Designing a minibinder against a Sphingobacteriales PepSY-like protein

Our target was a beta-lactamase-inhibitor-like, PepSY-like domain-containing protein from a Sphingobacteriales bacterium. The site lay mostly across its strands, which offered aromatic patches, small polar side chains and scattered charges.

Target sequence: MKSISVLITAGMLALSACAVDSRPVASVQRTKAINKEAMTTFANDFKDATAVSWESEKEFSFAYFILGNEQLVAAYNKDGEHISTSRSIEFSELPLAVSLNLKKRFPNAMRIGSVSEVVFDNYANYYFTIATKKNVFRIKSTADGDMIISERQKILKQQ

Starting binder, 64 residues: MKKEEDKKTFKISFKNGSSIEYTVNLDDAADILHFKKLIKFFKKNGFGDEFDEDDLKKVLKELQ

This is the structural model for those sequences.
Amino acid sequence: MKSISVLITAGMLALSACAVDSRPVASVQRTKAINKEAMTTFANDFKDATAVSWESEKEFSFAYFILGNEQLVAAYNKDGEHISTSRSIEFSELPLAVSLNLKKRFPNAMRIGSVSEVVFDNYANYYFTIATKKNVFRIKSTADGDMIISERQKILKQQ
Amino acid sequence: MKKEEDKKTFKISFKNGSSIEYTVNLDDAADILHFKKLIKFFKKNGFGDEFDEDDLKKVLKELQ
């Protein structure tokens, strides 16, 4: 006589699902309905796109796709109009003017994650996060290195 | 008065007792996308409900 072991296979799928679905409290909403106007506009904007998947947050629709060898995200408003196209880049890929200004203003800051390069209306802007011993800074910069600290948050330490 | 932007703040706490606050502008698509990416970065580096943060300890240690 041989006993049958109960096996649980949810661990592999749960890992992938946790990476997508287990967001912090600020963003728990999943995609409800795909905006058909956004899908139509996207198909016209990016005819050669592959691996397309959609997410919605608030009023926005985001198309994640591959074009050539680039992983891109296109954002659409509630009316299905294109807002922006973005990609992740490394800090080493920042325009020189941005890199030089970042080094001058924050010479010892730690660079957190990657950079979001976002094209609005044919102009590139760069969103990124850096940290010092006391603060986390969220920065937006133009390609010419005009930097704005959009958020400054203290790092809170318990003694 | 100006229209107030729809902003949401959350707290990320690490096991070493440190924390940060992150405010997302929910009317800004680029801010939402960068936030989503940043959270994936924290999760990859040991972020959970209360952060299991061995990798993030290294990051925070370098910041001190």
């Amino acid at each position: 006589m041989k006993s049958i072991s109960v096996l649980i296979t949810a661990g592999m799928l749960a890992l992938s699902a946790c990476a997508v679905d287990s967001r912090p409290v600020a963003s728990v909403q999943r995609t409800k309905a795909i905006n058909k106007e956004a899908m139509t506009t996207f198909a016209n904007d990016f005819k050669d796109a592959t691996a397309v998947s959609w997410e919605s947050e608030k009023e926005f629709s985001f198309a994640y796709f591959i074009l050539g060898n680039e992983q891109l995200v296109a954002a659409y408003n509630k009316d299905g109009e294109h807002i922006s196209t973005s990609r992740s880049i490394e800090f080493s890929e920042l325009p020189l003017a941005v890199s030089l200004n970042l080094k001058k203003r924050f010479p010892n800051a730690m660079r957190i994650g990657s950079v979001s390069e976002v094209v609005f209306d044919n102009y590139a802007n760069y969103y990124f996060t850096i940290a010092t011993k006391k603060n986390v800074f969220r920065i937006k910069s133009t390609a010419d290195g005009d930097m704005i600290i959009s958020e400054r948050q203290k790092i809170l330490k318990q003694q | 008065m100006k229209k107030e932007e729809d902003k949401k703040t959350f707290k990320i706490s690490f096991k070493n007792g440190s924390s940060i606050e992150y405010t997302v502008n929910l009317d800004d698509a680029a801010d939402i996308l960068h936030f989503k990416k940043l959270i994936k970065f924290f999760k990859k580096n040991g972020f959970g409900d209360e952060f299991d943060e061995d990798d993030l300890k290294k990051v925070l240690k370098e910041l001190q």

All structures and binding effects here were model predictions, and experiments might show something different. Each round added substitutions to the best design so far, which I'll call the current lead.

Round 1. We began with T23A+F41Y+Q64Y. Binder Thr23 touched target Arg138 and Glu151, Phe41 lay against target Ile112 and Gly113, and Gln64 had no steady partner. These substitutions had essentially no effect on predicted binding, so the starting design stayed. Both new interface residues kept their contacts, probably because the Arg138 bond used the binder's backbone and tyrosine preserved the ring.

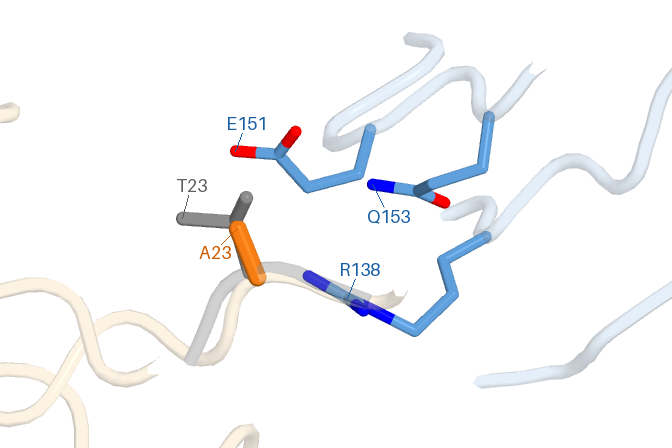
T23A, with the old side chain gray, the new one orange, and target Arg138, Glu151 and Gln153 blue. Dashes in these pictures mark polar contacts in a single prediction; the text goes by what most predictions agree on, which may be fewer bonds.

Round 2. F10L+Y22L+A30E changed Phe10, outside the interface, Tyr22, hydrogen-bonded to target Arg138, and Ala30, against target Val118 and Tyr127. The design became a far weaker binder in the prediction. No reliable pose emerged, though glutamate may have been too large and charged for that patch.

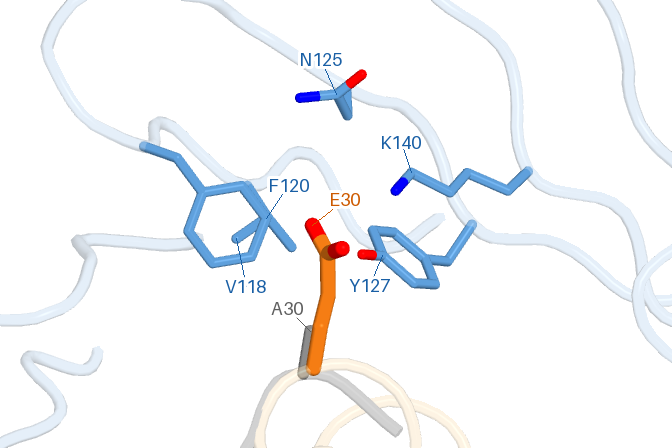
A30E laid onto the earlier pose, near target Val118 and Tyr127.

Round 3. In S18D+A30G+K44E, Ser18 on the binder's second strand had touched target Lys157, Ala30 had met target Val118 and Tyr127, and Lys44 had no steady partner. This variant was predicted to bind better and became the current lead. Asp18 formed a salt bridge with target Lys157, Gly30 only grazed its neighbors, and binder Asp28 gained a bridge to target Lys140. Those pairings may have outweighed placing Glu44 near the like-charged target Asp21.

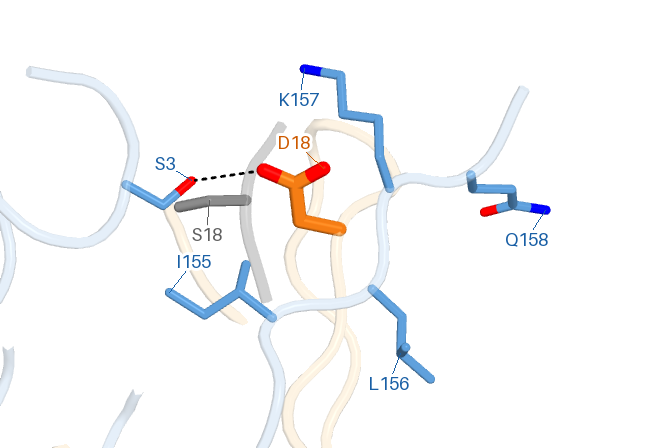
S18D beside target Ile155 and Lys157.

Round 4. D18E+E21K+D28N altered three acids: Asp18, paired with target Lys157, Glu21, against target Leu156, and Asp28, bonded to target Tyr127 and Lys140. Against the current lead, it lost heavily on predicted binding. The pose was uncertain, but losing negative charge beside a lysine-rich surface plausibly hurt.

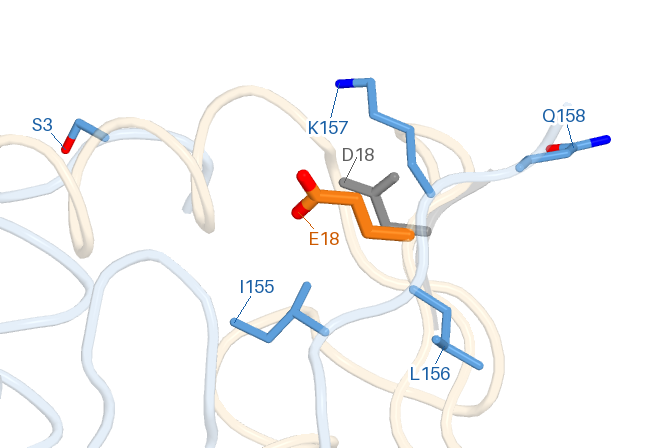
D18E near target Leu156 and Lys157.

Round 5. D6Q+F41V+L60H replaced Asp6, paired with target Lys58, Phe41, against target Gly11 and Gly113, and the unengaged Leu60. Together they impaired predicted binding. Neither Gln6 nor Val41 held a contact, His60 only brushed the target, and binder Asp27 also lost target Lys58. Lost charge pairing and lost packing could both have mattered.

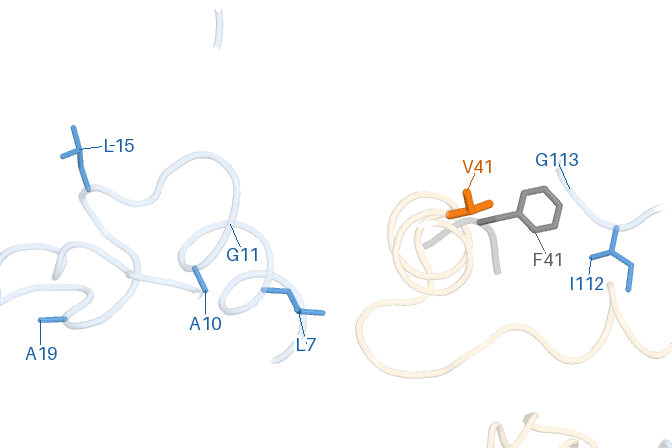
F41V near target Gly11, Ile112 and Gly113.

Round 6. Before G17E+D18E+L33F, Gly17 bonded to the backbone of target Gln158, Asp18 paired with target Lys157, and Leu33 touched target Phe62 and Val73. With these substitutions, modelled binding weakened. The backbone bond survived, but Glu18 lost the salt bridge and Phe33 left Phe62 for target Ser86 and Ser116, suggesting that the larger side chains fitted less well.

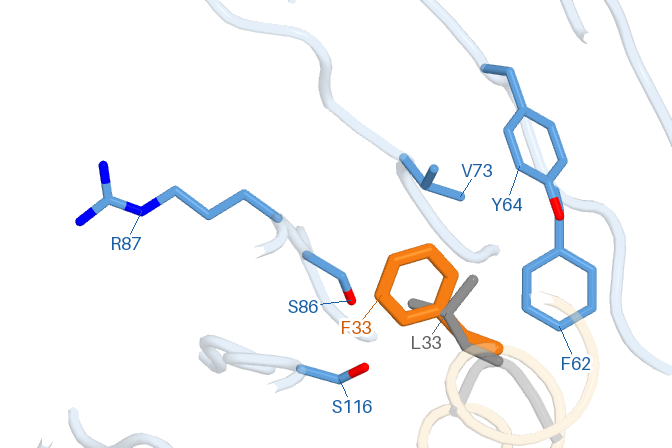
L33F among target Phe62, Val73, Ser86 and Ser116.

Round 7. I20E+L38W+K40E changed Ile20, against target Val136 and Gln153, Leu38, against target Thr129, and Lys40, grazing target Glu55. This interface was predicted to bind far worse. Trp38 added target Ile112, but Glu40 had no partner, Glu20 made only faint contact, and binder Ser19 lost its backbone bond to target Leu156. A charge at a hydrophobic position may have loosened the strand.

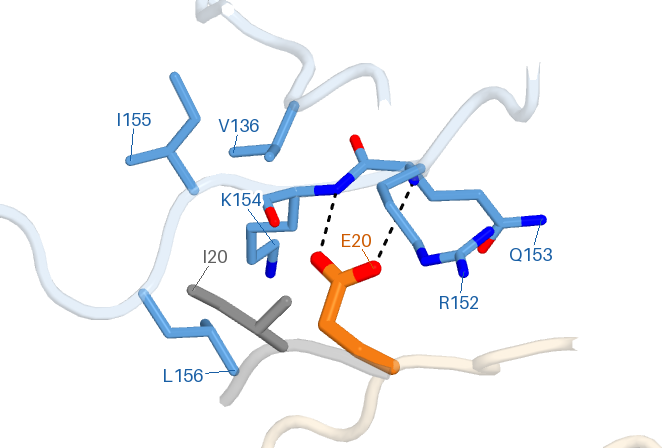
I20E near target Val136, Gln153 and Leu156.

Round 8. D18K+T23S+K37F replaced Asp18, paired with target Lys157, Thr23, touching target Arg138 and Glu151, and Lys37, hydrogen-bonded to target Ser88, Ser114, Ser116 and the Val115 backbone. It lost to the current lead on computed binding. The salt bridge and Glu151 contact disappeared, and Phe37 could not hydrogen-bond to the serines. Any of these might explain the decline.

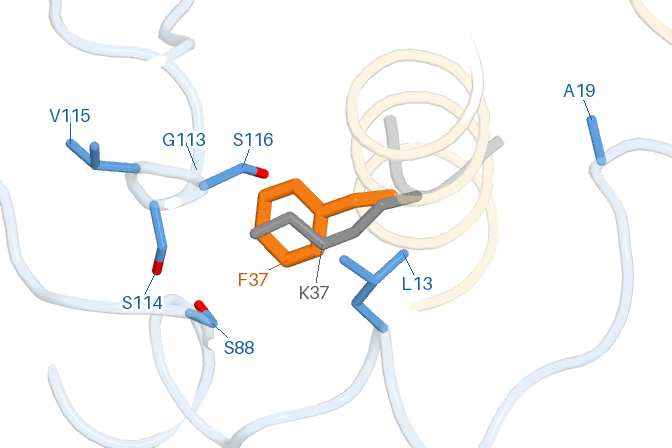
K37F facing target Ser88, Ser114 and Ser116.

Round 9. L26F+D28Y+K40A involved Leu26, skimming target Lys58 and Phe60, Asp28, bonded to target Tyr127 and Lys140, and Lys40, near target Glu55. The combination severely impaired predicted binding. Without a trustworthy pose, I could only suspect the loss of the Asp28 charge.

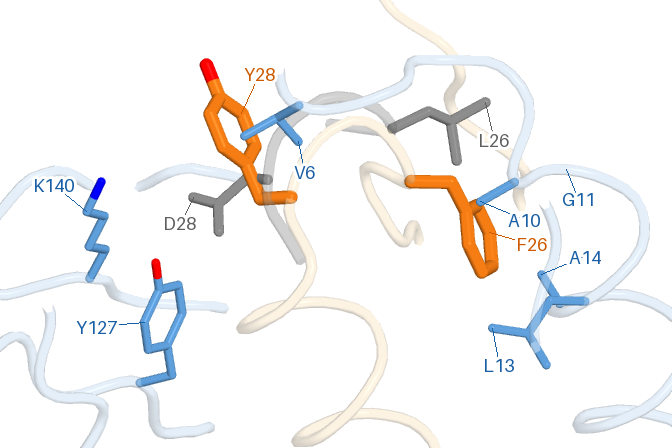
L26F+D28Y with target residues including Tyr127 and Lys140.

Round 10. For L26K+E50G+L63M, Leu26 had brushed target Lys58 and Phe60, Glu50 had brushed target Ser3, and Leu63 had a backbone bond to target Lys58. The binder became weaker in the model. Lys26 settled against Lys58, binder Asp27 lost its bridge there, and Met63 moved to target Met110 and nearby residues. The added positive charge may have disturbed that pairing.

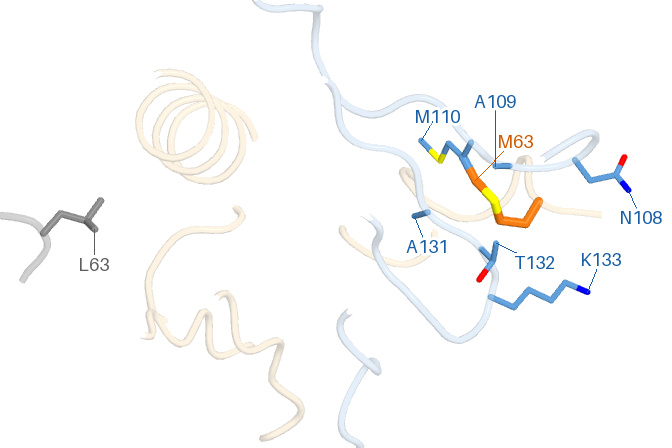
L63M near target Met110 and Lys133, with the old binder laid onto the new pose.

Round 11. D18M+Y22F+K37R changed Asp18, paired with target Lys157, Tyr22, now against target Gln153, and Lys37, among the target serines. The variant was predicted to bind better and became the current lead. Arg37 hydrogen-bonded to target Ser86 and Ser116, Phe22 kept its contact, and Met18 gave up the salt bridge. These contacts did not clearly explain the gain.

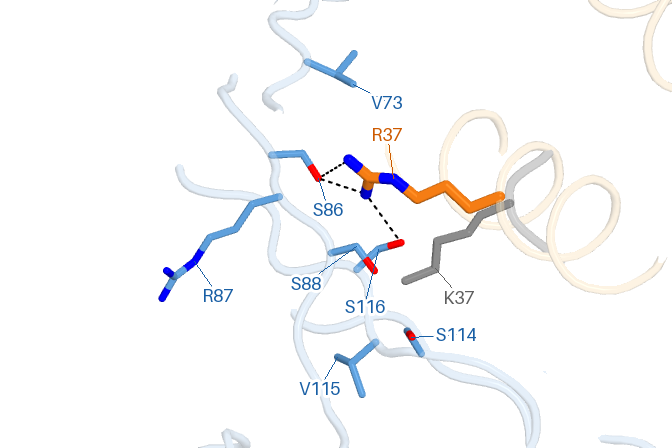
K37R beside target Ser86, Arg87 and Ser116.

Round 12. F22L+H34L+E50F replaced Phe22, against target Gln153, His34, hydrogen-bonded to target Ser116, Thr129 and the Tyr127 backbone, and the unengaged Glu50. Predicted binding fell far behind the current lead. Leu22 hardly reached its partner and Phe50 found none. Leu34 still packed but lost the hydrogen bonds, a likely cost among those hydroxyls.

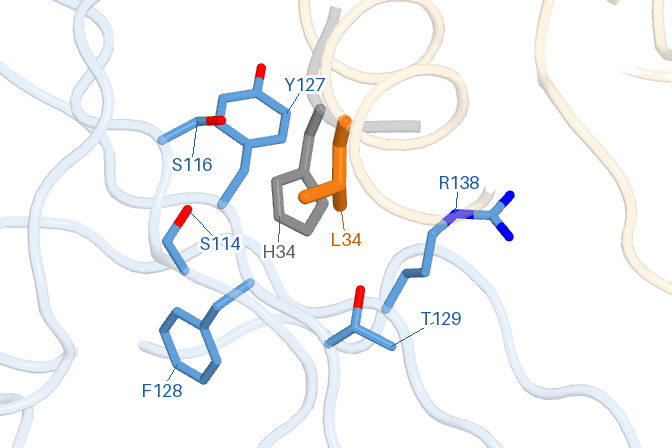
H34L among target Ser116, Tyr127 and Thr129.

Round 13. In N16Y+I32L+F41T, Asn16 had no steady partner, Ile32 had touched target Glu57, Phe60 and Phe62, and Phe41 had touched target Ile4, Ile112 and Gly113. The substitutions left predicted binding about the same and were not kept. Tyr16 stayed free and Leu32 preserved the packing. Thr41 lost the ring's contacts, suggesting that they were dispensable here.

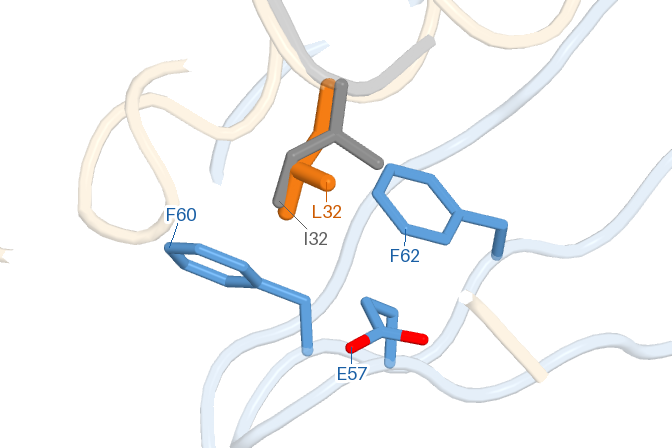
I32L against target Glu57, Phe60 and Phe62.

Round 14. S19A+T23I+R37Q changed Ser19, backbone-bonded to target Leu156, Thr23, touching target Arg138 and Glu151, and Arg37, bonded to target Ser86 and Ser116. The design became a tighter predicted binder and the current lead. Ala19 kept its bond, Ile23 added a backbone bond to target Gln153, and binder Lys36 gained a bridge to target Glu57. Gln37 bonded to target Ser88, Ser116 and the Ser114 backbone, so that pocket apparently did not require a charge.

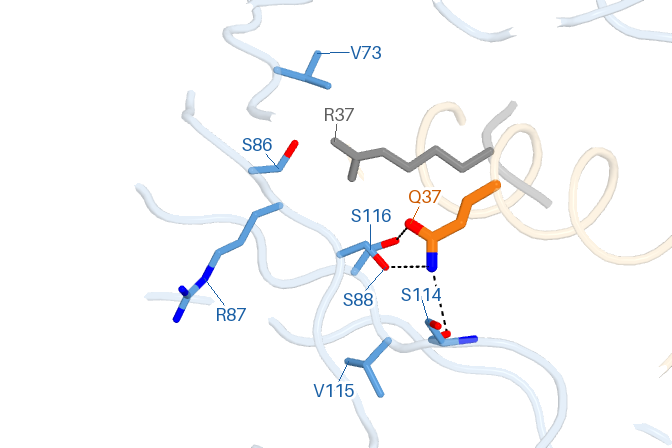
R37Q among target Ser88, Ser114 and Ser116.

Round 15. K8E+M18D+E50I altered the unengaged Lys8 and Glu50, along with Met18, which skimmed target Ile155 through Gln158. The modelled interface bound about equally well, and the current lead stayed. Glu8 and Ile50 remained free. Asp18 bonded to target Gln158 while binder Gly17 let go of it, perhaps an even trade.

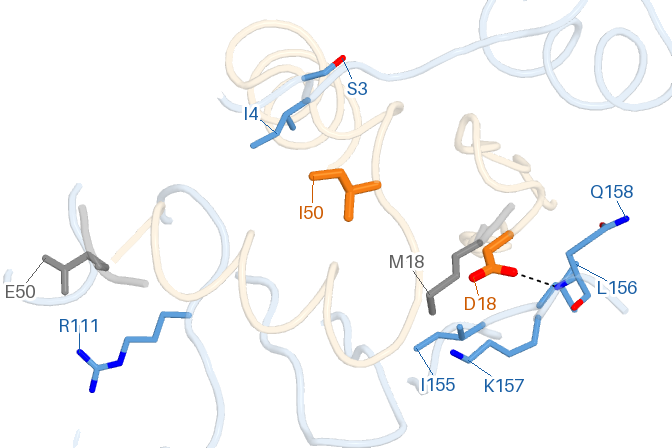
M18D+E50I with target residues including Lys157 and Gln158.

Round 16. M18D+A29P+G46I replaced the same loosely held Met18, Ala29, against target Phe60 and Phe62, and the unengaged Gly46. It likely tied on predicted binding and was not kept. Asp18 paired with target Lys157, Pro29 added target Ile83, and Ile46 grazed target Gly11. Contacts lost by binder Gly17 and Lys36 may have offset these gains.

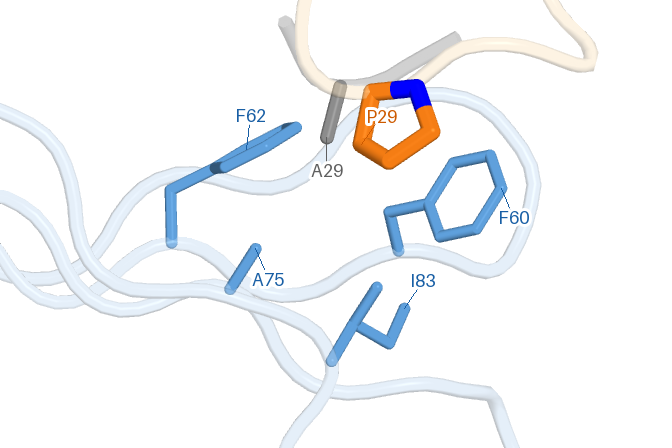
A29P beside target Phe60, Phe62 and Ile83.

Round 17. D6E+D28F+F51N changed Asp6, paired with target Lys58, Asp28, bonded to target Tyr127 and Lys140, and the unengaged Phe51. It greatly impaired predicted binding. Glu6 kept its bridge and Asn51 stayed free, but Phe28 lost both partners and the binder's second strand shed backbone bonds. That again pointed to Asp28, although it was never changed alone.

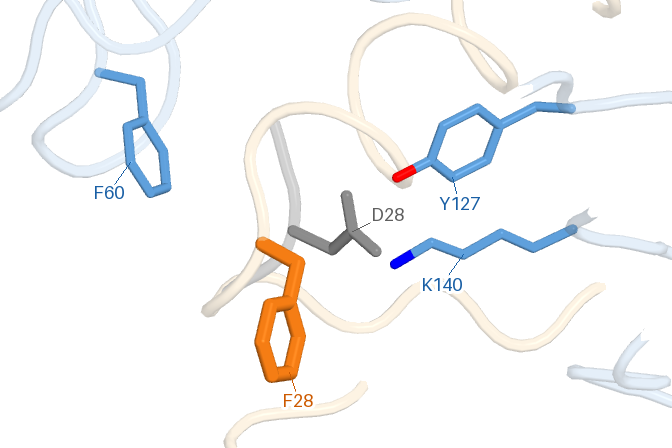
D28F near target Phe60, Tyr127 and Lys140.

Round 18. F10S+D31Q+Q37L replaced Phe10, outside the interface, Asp31, salt-bridged to target Arg138, and Gln37, among the target serines. The binder became far weaker in the prediction. No dependable pose emerged, so either lost polar bonds or a destabilized binder fold could have been responsible.

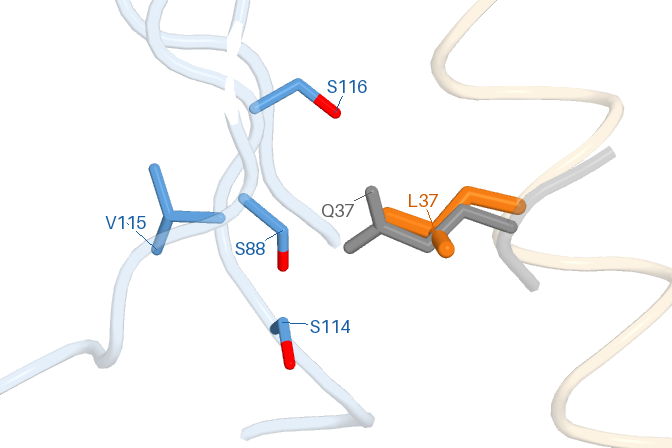
Q37L near target Ser88, Ser114 and Ser116.

The best design came from round 14 and was predicted to bind far better than the start. Through rounds 3, 11 and 14, it had accumulated S18M+S19A+Y22F+T23I+A30G+K37Q+K44E.

Final sequence: MKKEEDKKTFKISFKNGMAIEFIVNLDDAGDILHFKQLIKFFKENGFGDEFDEDDLKKVLKELQ

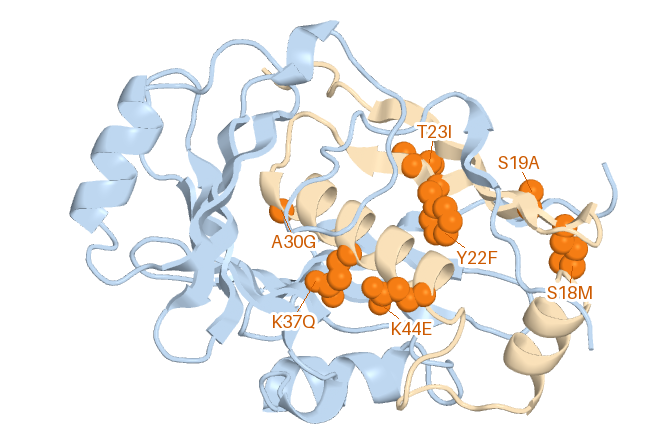
The final complex, with the target pale blue, the binder pale orange, and side chains that differ from the start as orange spheres.

So what did this target want? The predictions favored a binder strand, positions 17 to 23, whose backbone bonded along target Gln153 to Gln158, with a hydrophobic residue at 20 and an aromatic ring at 22. They favored acids at binder positions 6 and 27 for target Lys58, at 28 for target Lys140, and at 31 for target Arg138.

Along the binder helix, they favored modest nonpolar side chains at 29, 32 and 33 for the patch around target Phe62, a tiny residue at 30, histidine at 34, and a hydrogen-bond donor such as glutamine at 37. Binder positions 18 and 41 allowed some variety.

The designs predicted to bind worse included those with acids at binder positions 20 or 30, rings at 28 or 33, or hydrophobic residues at 34 or 37. I would avoid those choices, remembering that every substitution was judged alongside others.